A nanobody against a putative pterin-4-alpha-carbinolamine dehydratase

The target was a putative pterin-4-alpha-carbinolamine dehydratase from Pseudomonadota.

Target sequence: MVDTSAEDTIAPPLTLRHCRPRAREAALSAEMIAVLLEELPEWRVEGGVLTRLFAFGDYRETIAFVNASAWISQREDHHPELHVGYNRCQVQYVTHEVGGLSENDFICAAMLDALLARG

Starting nanobody, numbered sequentially rather than by an antibody scheme: QVQLVESGGGLVQPGGSLRLSCAASNFTLSDYMMGWFRQDPGKEREFVAALGRRGGPPAYADSVKGRFTISRDNAKNTLYLQMNNPKPEDTAVYYCARPSKLTYDGGSVDQDYWGQGTQVTVSS

Folding the sequences together gives this model.
């Protein structure tokens, strides 16, 4: 064990995960995507795009979800493609700057999942 | 409180092997994505390997692929990094980590947890 100082030897802990600019980063590897997908069981990668179909009871619930999700997208400055119907909303994430998927796609996807858990 | 304690570091010859251990306390390790990272002084931490909670194929940094293996023993609540054929450039402090969850529960925000680190030195 290297003893430099017990209180201060550890790199600072990473705080909350939030979307951040990714312009100089590479796209996630297929292996890392598979690991991260284990955290998001309702999501799939289809054609290189992280996708989930959200289903609701009616149009009011659907639009309420869309509006609440817009708050998250604006706050995180990372926006999905939305395909909105009467009682469903398909959400698609991709990170064009890296030519594939980034952590931002998964972080924001998780935030949308949490939106449902809170009601 | 969540704790991660690394052990098994030390001096190793190139081409040898070393096994790092990470004992987890106050949480069930198999419920979380876990990872190994490493850091030279004055540099940012570098990703080494990650293992998802459902036991699918691990992810590895290109620099260690084929040489290092991440695994876990659920009965011992312990994460491992098997380091085969280490090279001098693998010299670093190795950290076990439970990265923050992607999902939010109960209105609170999750955080990363890191161990104290264990030094691995590959002789030249």
């Amino acid at each position: 064990m290297v003893d430099t100082s017990a209180e201060d030897t550890i790199a600072p802990p990473l705080t909350l995960r939030h979307c951040r600019p990714r312009a100089r980063e590479a796209a996630l590897s297929a292996e890392m995507i598979a690991v991260l997908l284990e955290e998001l069981p309702e999501w799939r990668v289809e054609g290189g795009v992280l996708t989930r179909l959200f289903a609701f009871g009616d149009y009011r619930e659907t639009i309420a979800f869309v509006n609440a999700s817009a708050w998250i997208s604006q706050r995180e400055d990372h926006h999905p493609e939305l395909h909105v119907g009467y009682n469903r909303c398909q959400v698609q994430y991709v990170t064009h700057e890296v030519g594939g998927l980034s952590e931002n796609d998964f972080i924001c996807a998780a935030m949308l999942d949490a939106l449902l858990a809170r009601g | 409180q969540v704790q991660l304690v690394e052990s098994g570091g030390g001096l190793v010859q190139p081409g040898g092997s070393l096994r790092l251990s990470c004992a987890a306390s106050n949480f069930t390790l198999s419920d979380y994505m876990m990872g190994w990272f490493r850091q030279d002084p004055g540099k940012e931490r570098e990703f080494v390997a990650a293992l998802g909670r459902r036991g699918g194929p691990p992810a590895y940094a290109d620099s260690v692929k084929g040489r290092f293996t991440i695994s876990r023993d659920n009965a011992k609540n312990t994460l491992y990094l098997q380091m085969n054929n280490p090279k001098p450039e693998d010299t670093a402090v190795y950290y076990c980590a439970r990265p923050s969850k992607l999902t939010y529960d109960g209105g609170s925000v999750d955080q990363d947890y890191w161990g104290q680190g264990t030094q691995v030195t590959v002789s030249s």

All structures and binding outcomes described here were computed, not measured.

The first trial introduced P99R into the binder's CDR3, where Pro99 had no steady contact with the target. Predicted affinity fell sharply, and the variant could not be placed reliably on the target. The proline may have shaped the loop, or arginine may have been too large for the site. The starting design remained the current lead.

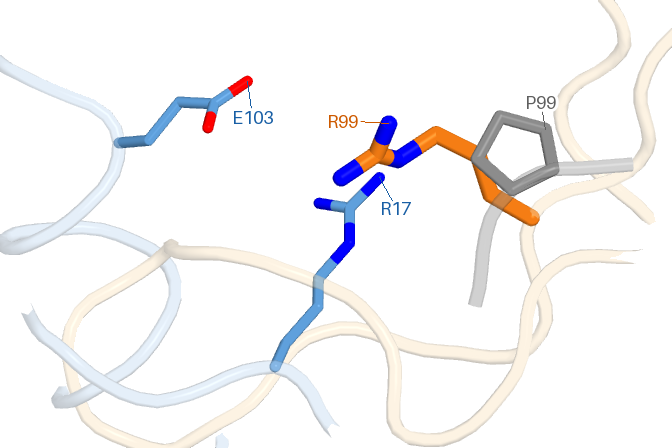
P99R laid onto the earlier pose, with the old side chain in gray, the new one in orange and target residues Arg17 and Glu103 in blue. Only one of the repeated predictions is pictured each time, with dashes for its possible hydrogen bonds; the text counts only contacts that most of the models share.

The second trial paired V109K and D112T, at CDR3 positions that both lacked steady target contacts. Predicted affinity rose, and both mutations passed into the current lead. Lys109 made no lasting contact, but Thr112 grazed target Leu14 and Thr15, and the binder's framework Trp114 now rested against Thr15. Removing the aspartate's charge may have eased this approach, although this trial alone could not divide the credit.

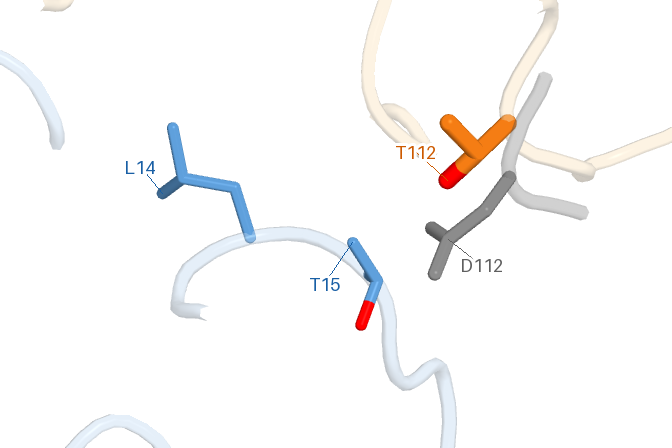
D112T beside target Leu14 and Thr15.

Next came P58D with D110W. In CDR2, Pro58 had lightly touched target Glu31 and Val35, while Asp110 in CDR3 had brushed target Arg17. The pair was expected to hurt binding badly, and no dependable pose emerged. An acid near Glu31 and a bulky ring near Arg17 were both plausible causes.

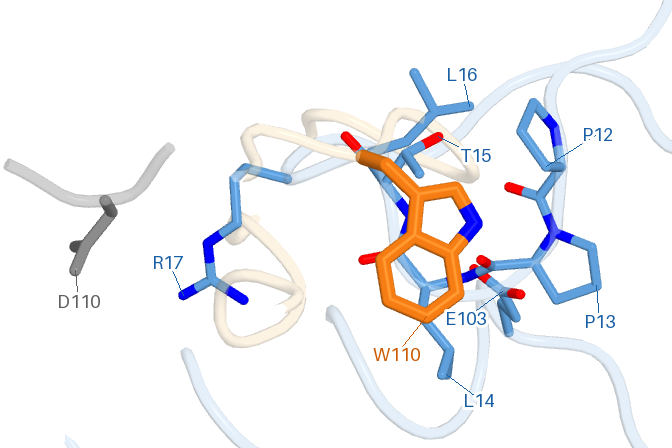
D110W laid onto the earlier pose, near target Pro12 through Arg17 and Glu103.

The fourth trial combined P58L with D110W, changing the same two peripheral binder residues. Predicted affinity dropped steeply. The nanobody adopted a different pose, with Leu58 against target Ala34, Leu37 and Glu38, and Trp110 packed against and hydrogen-bonded to target Glu31. These new contacts apparently could not make up for the original arrangement.

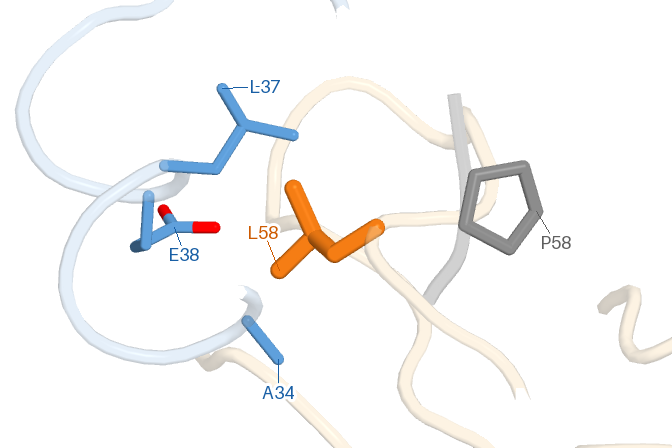
P58L near target Ala34, Leu37 and Glu38, with the old binder laid onto the new pose.

R54H and D110A were then tried together. Arg54 in CDR2 had lain against target Glu38 and hydrogen-bonded to it through its backbone, while Asp110 had just reached target Arg17. A large loss of predicted affinity followed, and the binding mode became uncertain. Each mutation removed a charge near an opposite one on the target, so either could have been responsible.

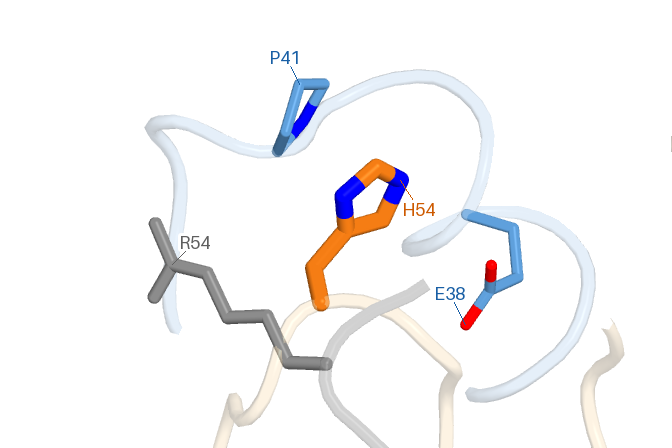
R54H beside target Glu38 and Pro41.

The sixth trial made R53H and S100D. The binder's Arg53 had formed a backbone hydrogen bond to target Glu38 and a salt bridge with Glu39, and its Ser100 had rested on target Arg17. Predicted affinity fell far below that of the current lead, with no convincing placement. Histidine, shorter and mostly neutral, probably could not sustain the salt bridge, though the new aspartate may also have contributed.

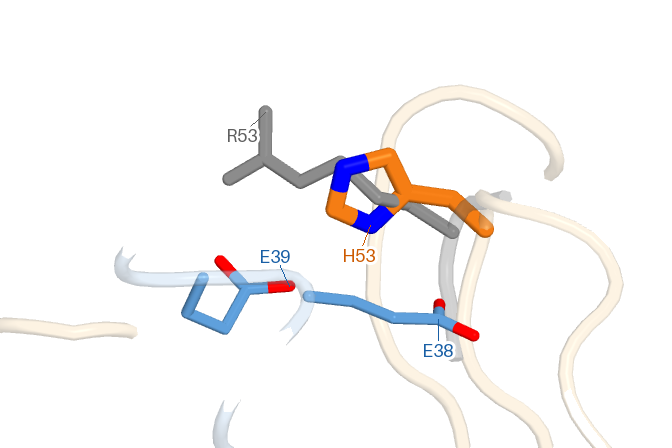
R53H laid onto the earlier pose, beside target Glu38 and Glu39.

T112D restored the binder's original aspartate where Thr112 had grazed target Leu14 and Thr15. The reversal was expected to hurt binding. Asp112 kept only a faint contact with Thr15, and the binder's Trp114 lost its packing there. Because Lys109 stayed in place, this trial showed that threonine itself contributed, perhaps by letting the nearby tryptophan settle on the target.

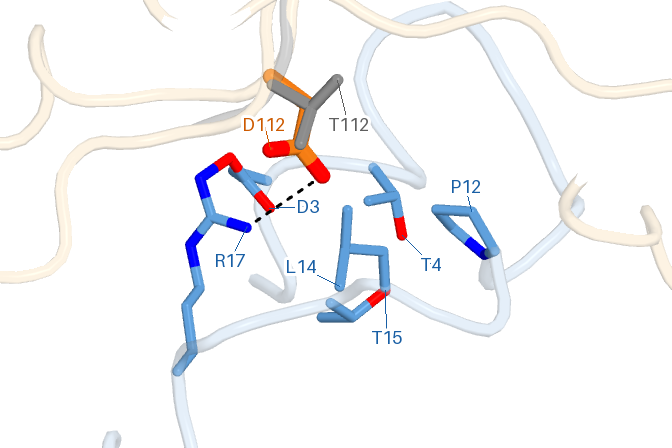
T112D with target Pro12, Leu14, Thr15 and Arg17.

The eighth trial tested D110Q alone, at the binder aspartate that brushed target Arg17. Predicted affinity fell heavily, and no reliable complex was obtained. So light a contact did not explain so large a loss. The aspartate may have attracted Arg17 or supported the conformation of CDR3, and its removal could have contributed to the earlier losses with tryptophan and alanine here.

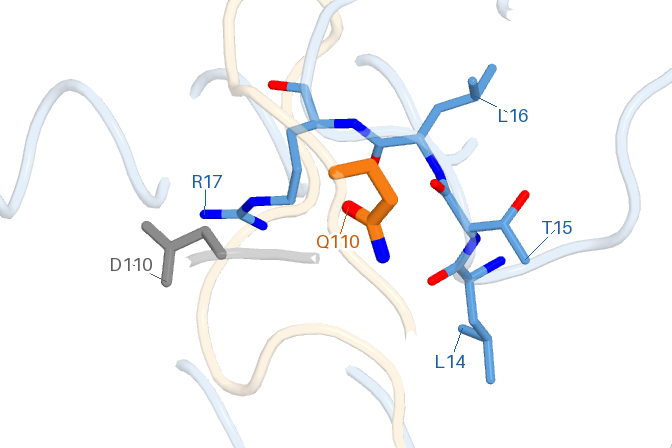
D110Q laid onto the earlier pose, alongside target Leu14 through Arg17.

K101F replaced a CDR3 lysine that had made only glancing contact with target Arg17. Predicted affinity rose, and the variant became the current lead. Phe101 nestled among target Leu14, Leu16, Leu36, Glu103 and Ile107, a largely nonpolar patch that probably suited it better than a charged residue. The backbones of binder Ser100 and Thr103 gained hydrogen bonds to target Arg17, although Ser100 no longer packed against that residue and binder Leu102 lost contact with target Leu40.

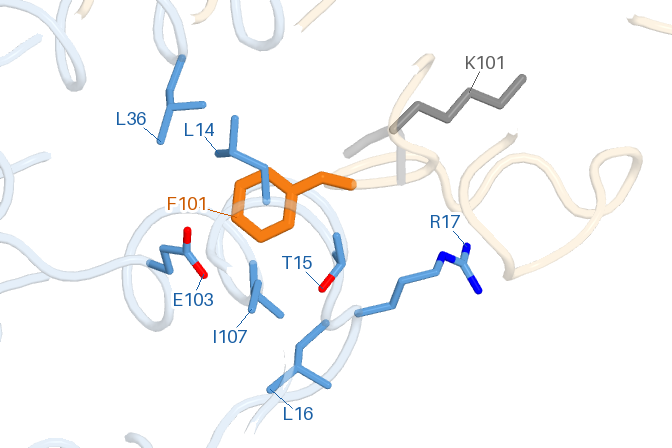
K101F among target Leu14, Leu16, Arg17, Leu36, Glu103 and Ile107.

The tenth trial combined R54G and P58L in CDR2, where Arg54 had engaged target Glu38 and Pro58 had skimmed Glu31 and Val35. The mutations were expected to hurt greatly, and the nanobody had no well-defined pose. Adding a glycine while removing a proline may have loosened the loop that presented its backbone to Glu38, but neither effect was isolated.

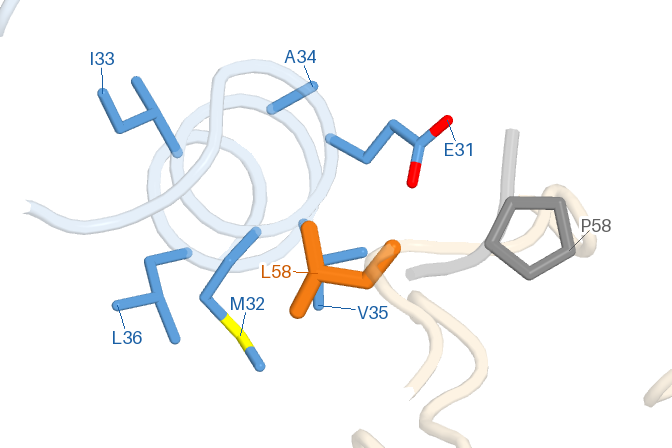
P58L laid onto the earlier pose, beside target Glu31 through Leu36.

F101R came next, together with D110E. The binder's Phe101 had occupied the nonpolar patch, and its Asp110 by then packed against target Arg17. Predicted affinity dropped markedly. In a shifted pose, Arg101 merely brushed Arg17, and although Glu110 made a backbone hydrogen bond to that residue, binder Ser100 lost its own. Giving up the nonpolar packing was a likely cost, possibly compounded by the longer acid at position 110.

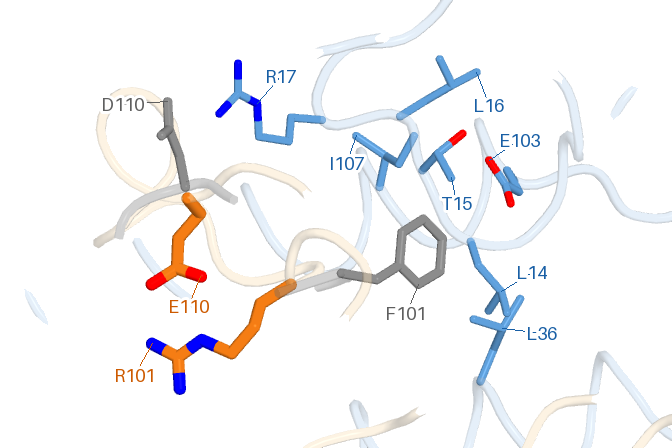
F101R and D110E with target Leu14 through Arg17, Leu36, Glu103 and Ile107.

The twelfth trial introduced L51M and G56D into CDR2. Leu51 had lightly touched target Val35, and the backbone of Gly56 had hydrogen-bonded to target Glu38. The result was a steep fall in predicted affinity, without a trustworthy pose. Aspartate may have repelled Glu38 or strained a turn that needed glycine, while the methionine's part remained unknown.

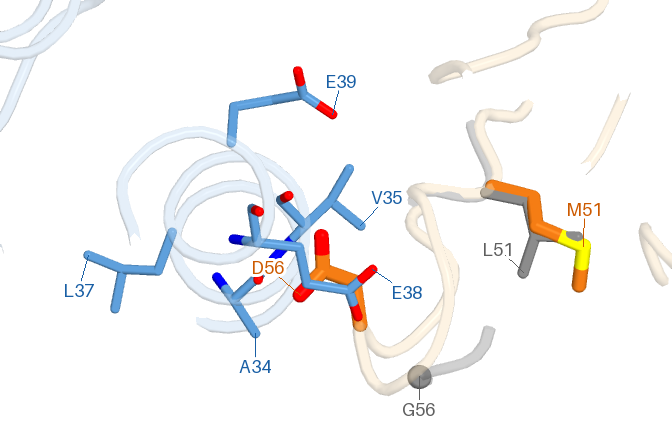
G56D and L51M laid onto the earlier pose, near target Val35, Glu38 and Glu39.

M33A and Y104L followed. Met33 in CDR1 had packed against target Leu14, Val35 and Leu36. Tyr104 in CDR3 had covered target Arg17, Ala110 and Met111, hydrogen-bonding to the backbone of Arg17 and, through its own backbone, to Arg118. Predicted affinity fell a long way. The pose shifted, leaving Ala33 just within reach of target Glu39 and Leu104 without a steady partner, and the framework lost its packing on target Pro12 and Pro13. The smaller side chains probably filled the interface poorly, though their effects could not be separated.

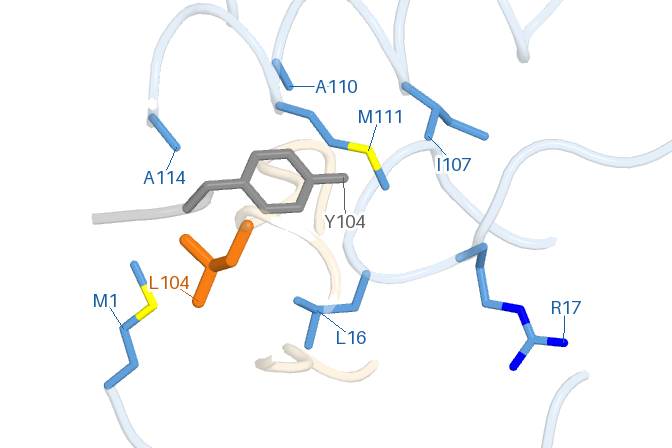
Y104L near target Arg17, Ile107, Ala110, Met111 and Ala114.

The fourteenth trial, Y104F, removed only the hydroxyl from that same binder tyrosine. Predicted affinity was essentially unchanged, and the current lead kept Tyr104. Phe104 lacked the tyrosine's hydrogen bonds but lay against target Arg17, Ile107, Ala110 and Met111, suggesting that the ring's packing mattered more than the polar contacts.

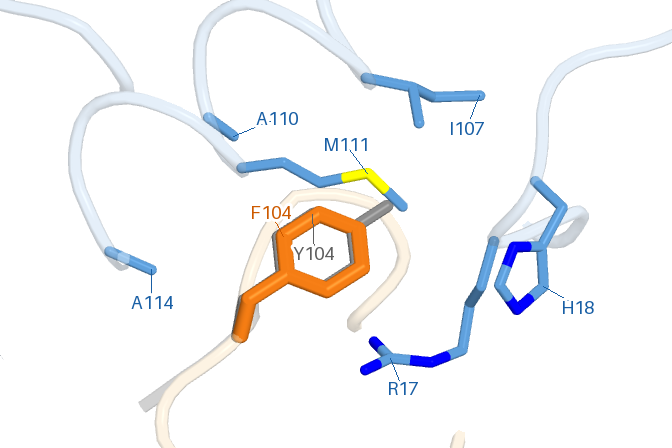
Y104F with target Arg17, His18, Ile107, Ala110 and Met111.

G52E added a side chain to a CDR2 glycine that had been in marginal contact with target Val35 and Glu38. It was expected to hurt severely, and the variant could not be positioned with confidence. There was probably little room for glutamate, and its charge would have faced an already acidic helix.

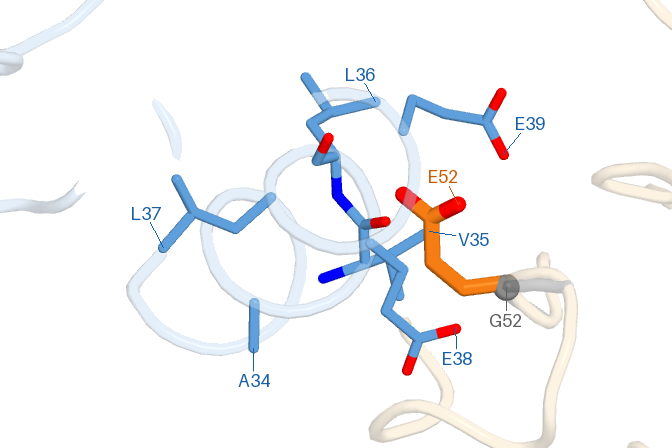
G52E laid onto the earlier pose, facing target Ala34 through Glu39.

The sixteenth trial made L102D in CDR3, where Leu102 had sat among target Leu36, Glu39, Phe106, Ile107 and Ala110. Predicted affinity declined sharply. Asp102 retained only Ala110, the pose shifted, and the backbones of binder Ser100 and Thr103 lost their hydrogen bonds to target Arg17. Burying a carboxylate among nonpolar residues, next to Glu39, was probably costly enough to displace the loop.

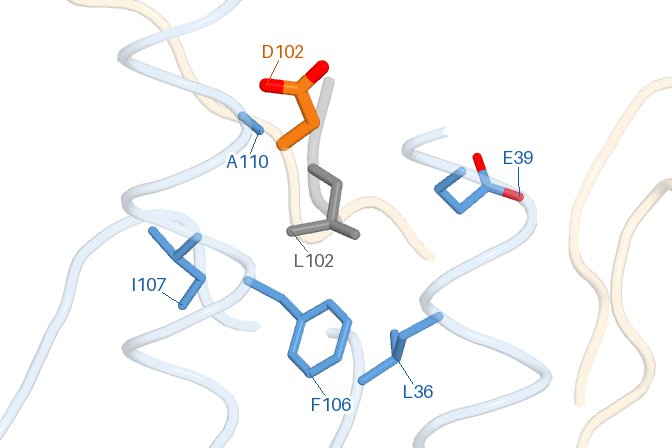
L102D among target Leu36, Glu39, Phe106, Ile107 and Ala110.

R53K and L102N then changed the binder arginine paired with target Glu39 and that same leucine. Predicted affinity fell. Lys53 preserved both the salt bridge and the backbone hydrogen bond to target Glu38, whereas Asn102 had no steady contact. This pointed to the loss of leucine as the likelier cause, consistent with L102D, although the lysine was not tested alone.

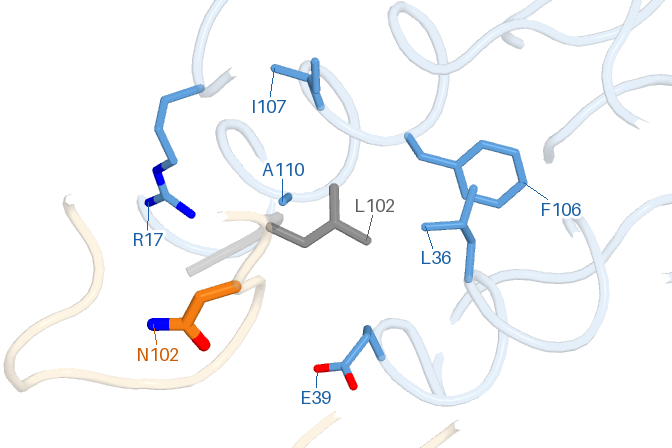
L102N with target Leu36, Glu39, Phe106, Ile107 and Ala110.

The eighteenth trial introduced F101V where the binder's ring had contacted target Leu14, Leu16, Leu36, Glu103 and Ile107. Predicted affinity held about level, and the current lead retained Phe101. Val101 reached only Leu14 and Ile107. Taken with the lysine and arginine variants, this suggested that nonpolar character counted for more here than size or aromaticity.

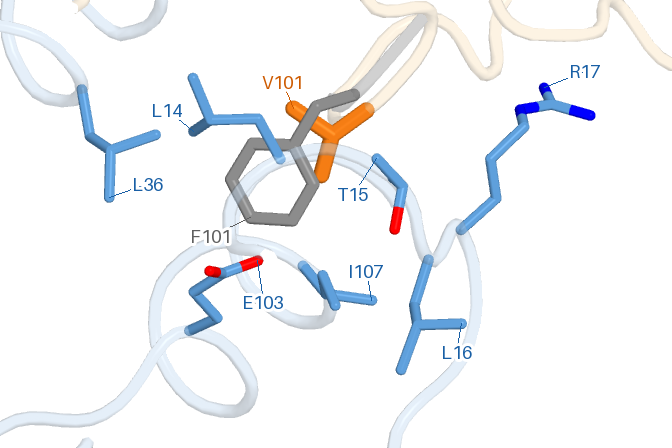
F101V among target Leu14, Leu16, Leu36, Glu103 and Ile107.

The best design overall carried V109K, D112T and K101F. Its predicted affinity was far above that of the starting nanobody, and its interface was modelled with confidence.

Final sequence: QVQLVESGGGLVQPGGSLRLSCAASNFTLSDYMMGWFRQDPGKEREFVAALGRRGGPPAYADSVKGRFTISRDNAKNTLYLQMNNPKPEDTAVYYCARPSFLTYDGGSKDQTYWGQGTQVTVSS

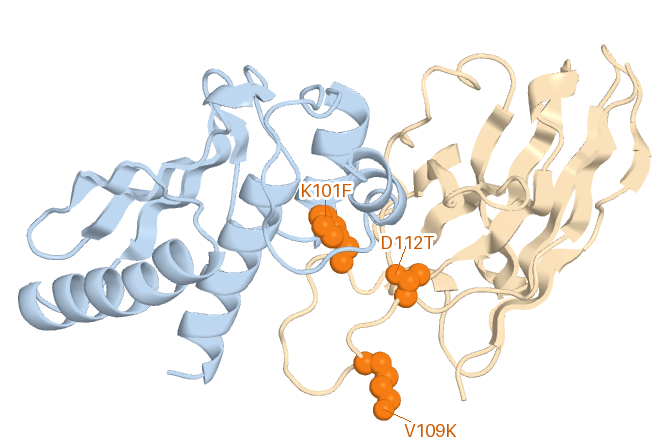
The whole final complex, with the target in pale blue, the binder in pale orange and the side chains changed by K101F, V109K and D112T as orange spheres.

Against this target, the predictions favored a CDR3 that brought nonpolar side chains to the surface formed by target Leu14, Leu16, Leu36, Phe106, Ile107, Ala110 and Met111. That meant phenylalanine or valine at binder position 101, leucine at 102, and tyrosine or phenylalanine at 104, with the backbone at 100 and 103 hydrogen-bonded to target Arg17. The binder's Met33, Phe37 and Phe47 extended the nonpolar contact. At the edge, threonine was preferred to aspartate at 112, and came with packing of binder Trp114 against target Thr15.

Along the target's acidic helix, the predictions favored keeping a positive side chain at binder position 53 for Glu39, and a CDR2 backbone at 53, 54 and 56 able to hydrogen-bond to Glu38, while framework Lys65 paired with Glu31. They disfavored variants with added acids in CDR2, charge at 101 or polar residues at 102. They also favored retaining the binder's Gly52, Pro99 and Asp110, where even single mutations caused large losses of predicted affinity despite the modest contacts those residues made.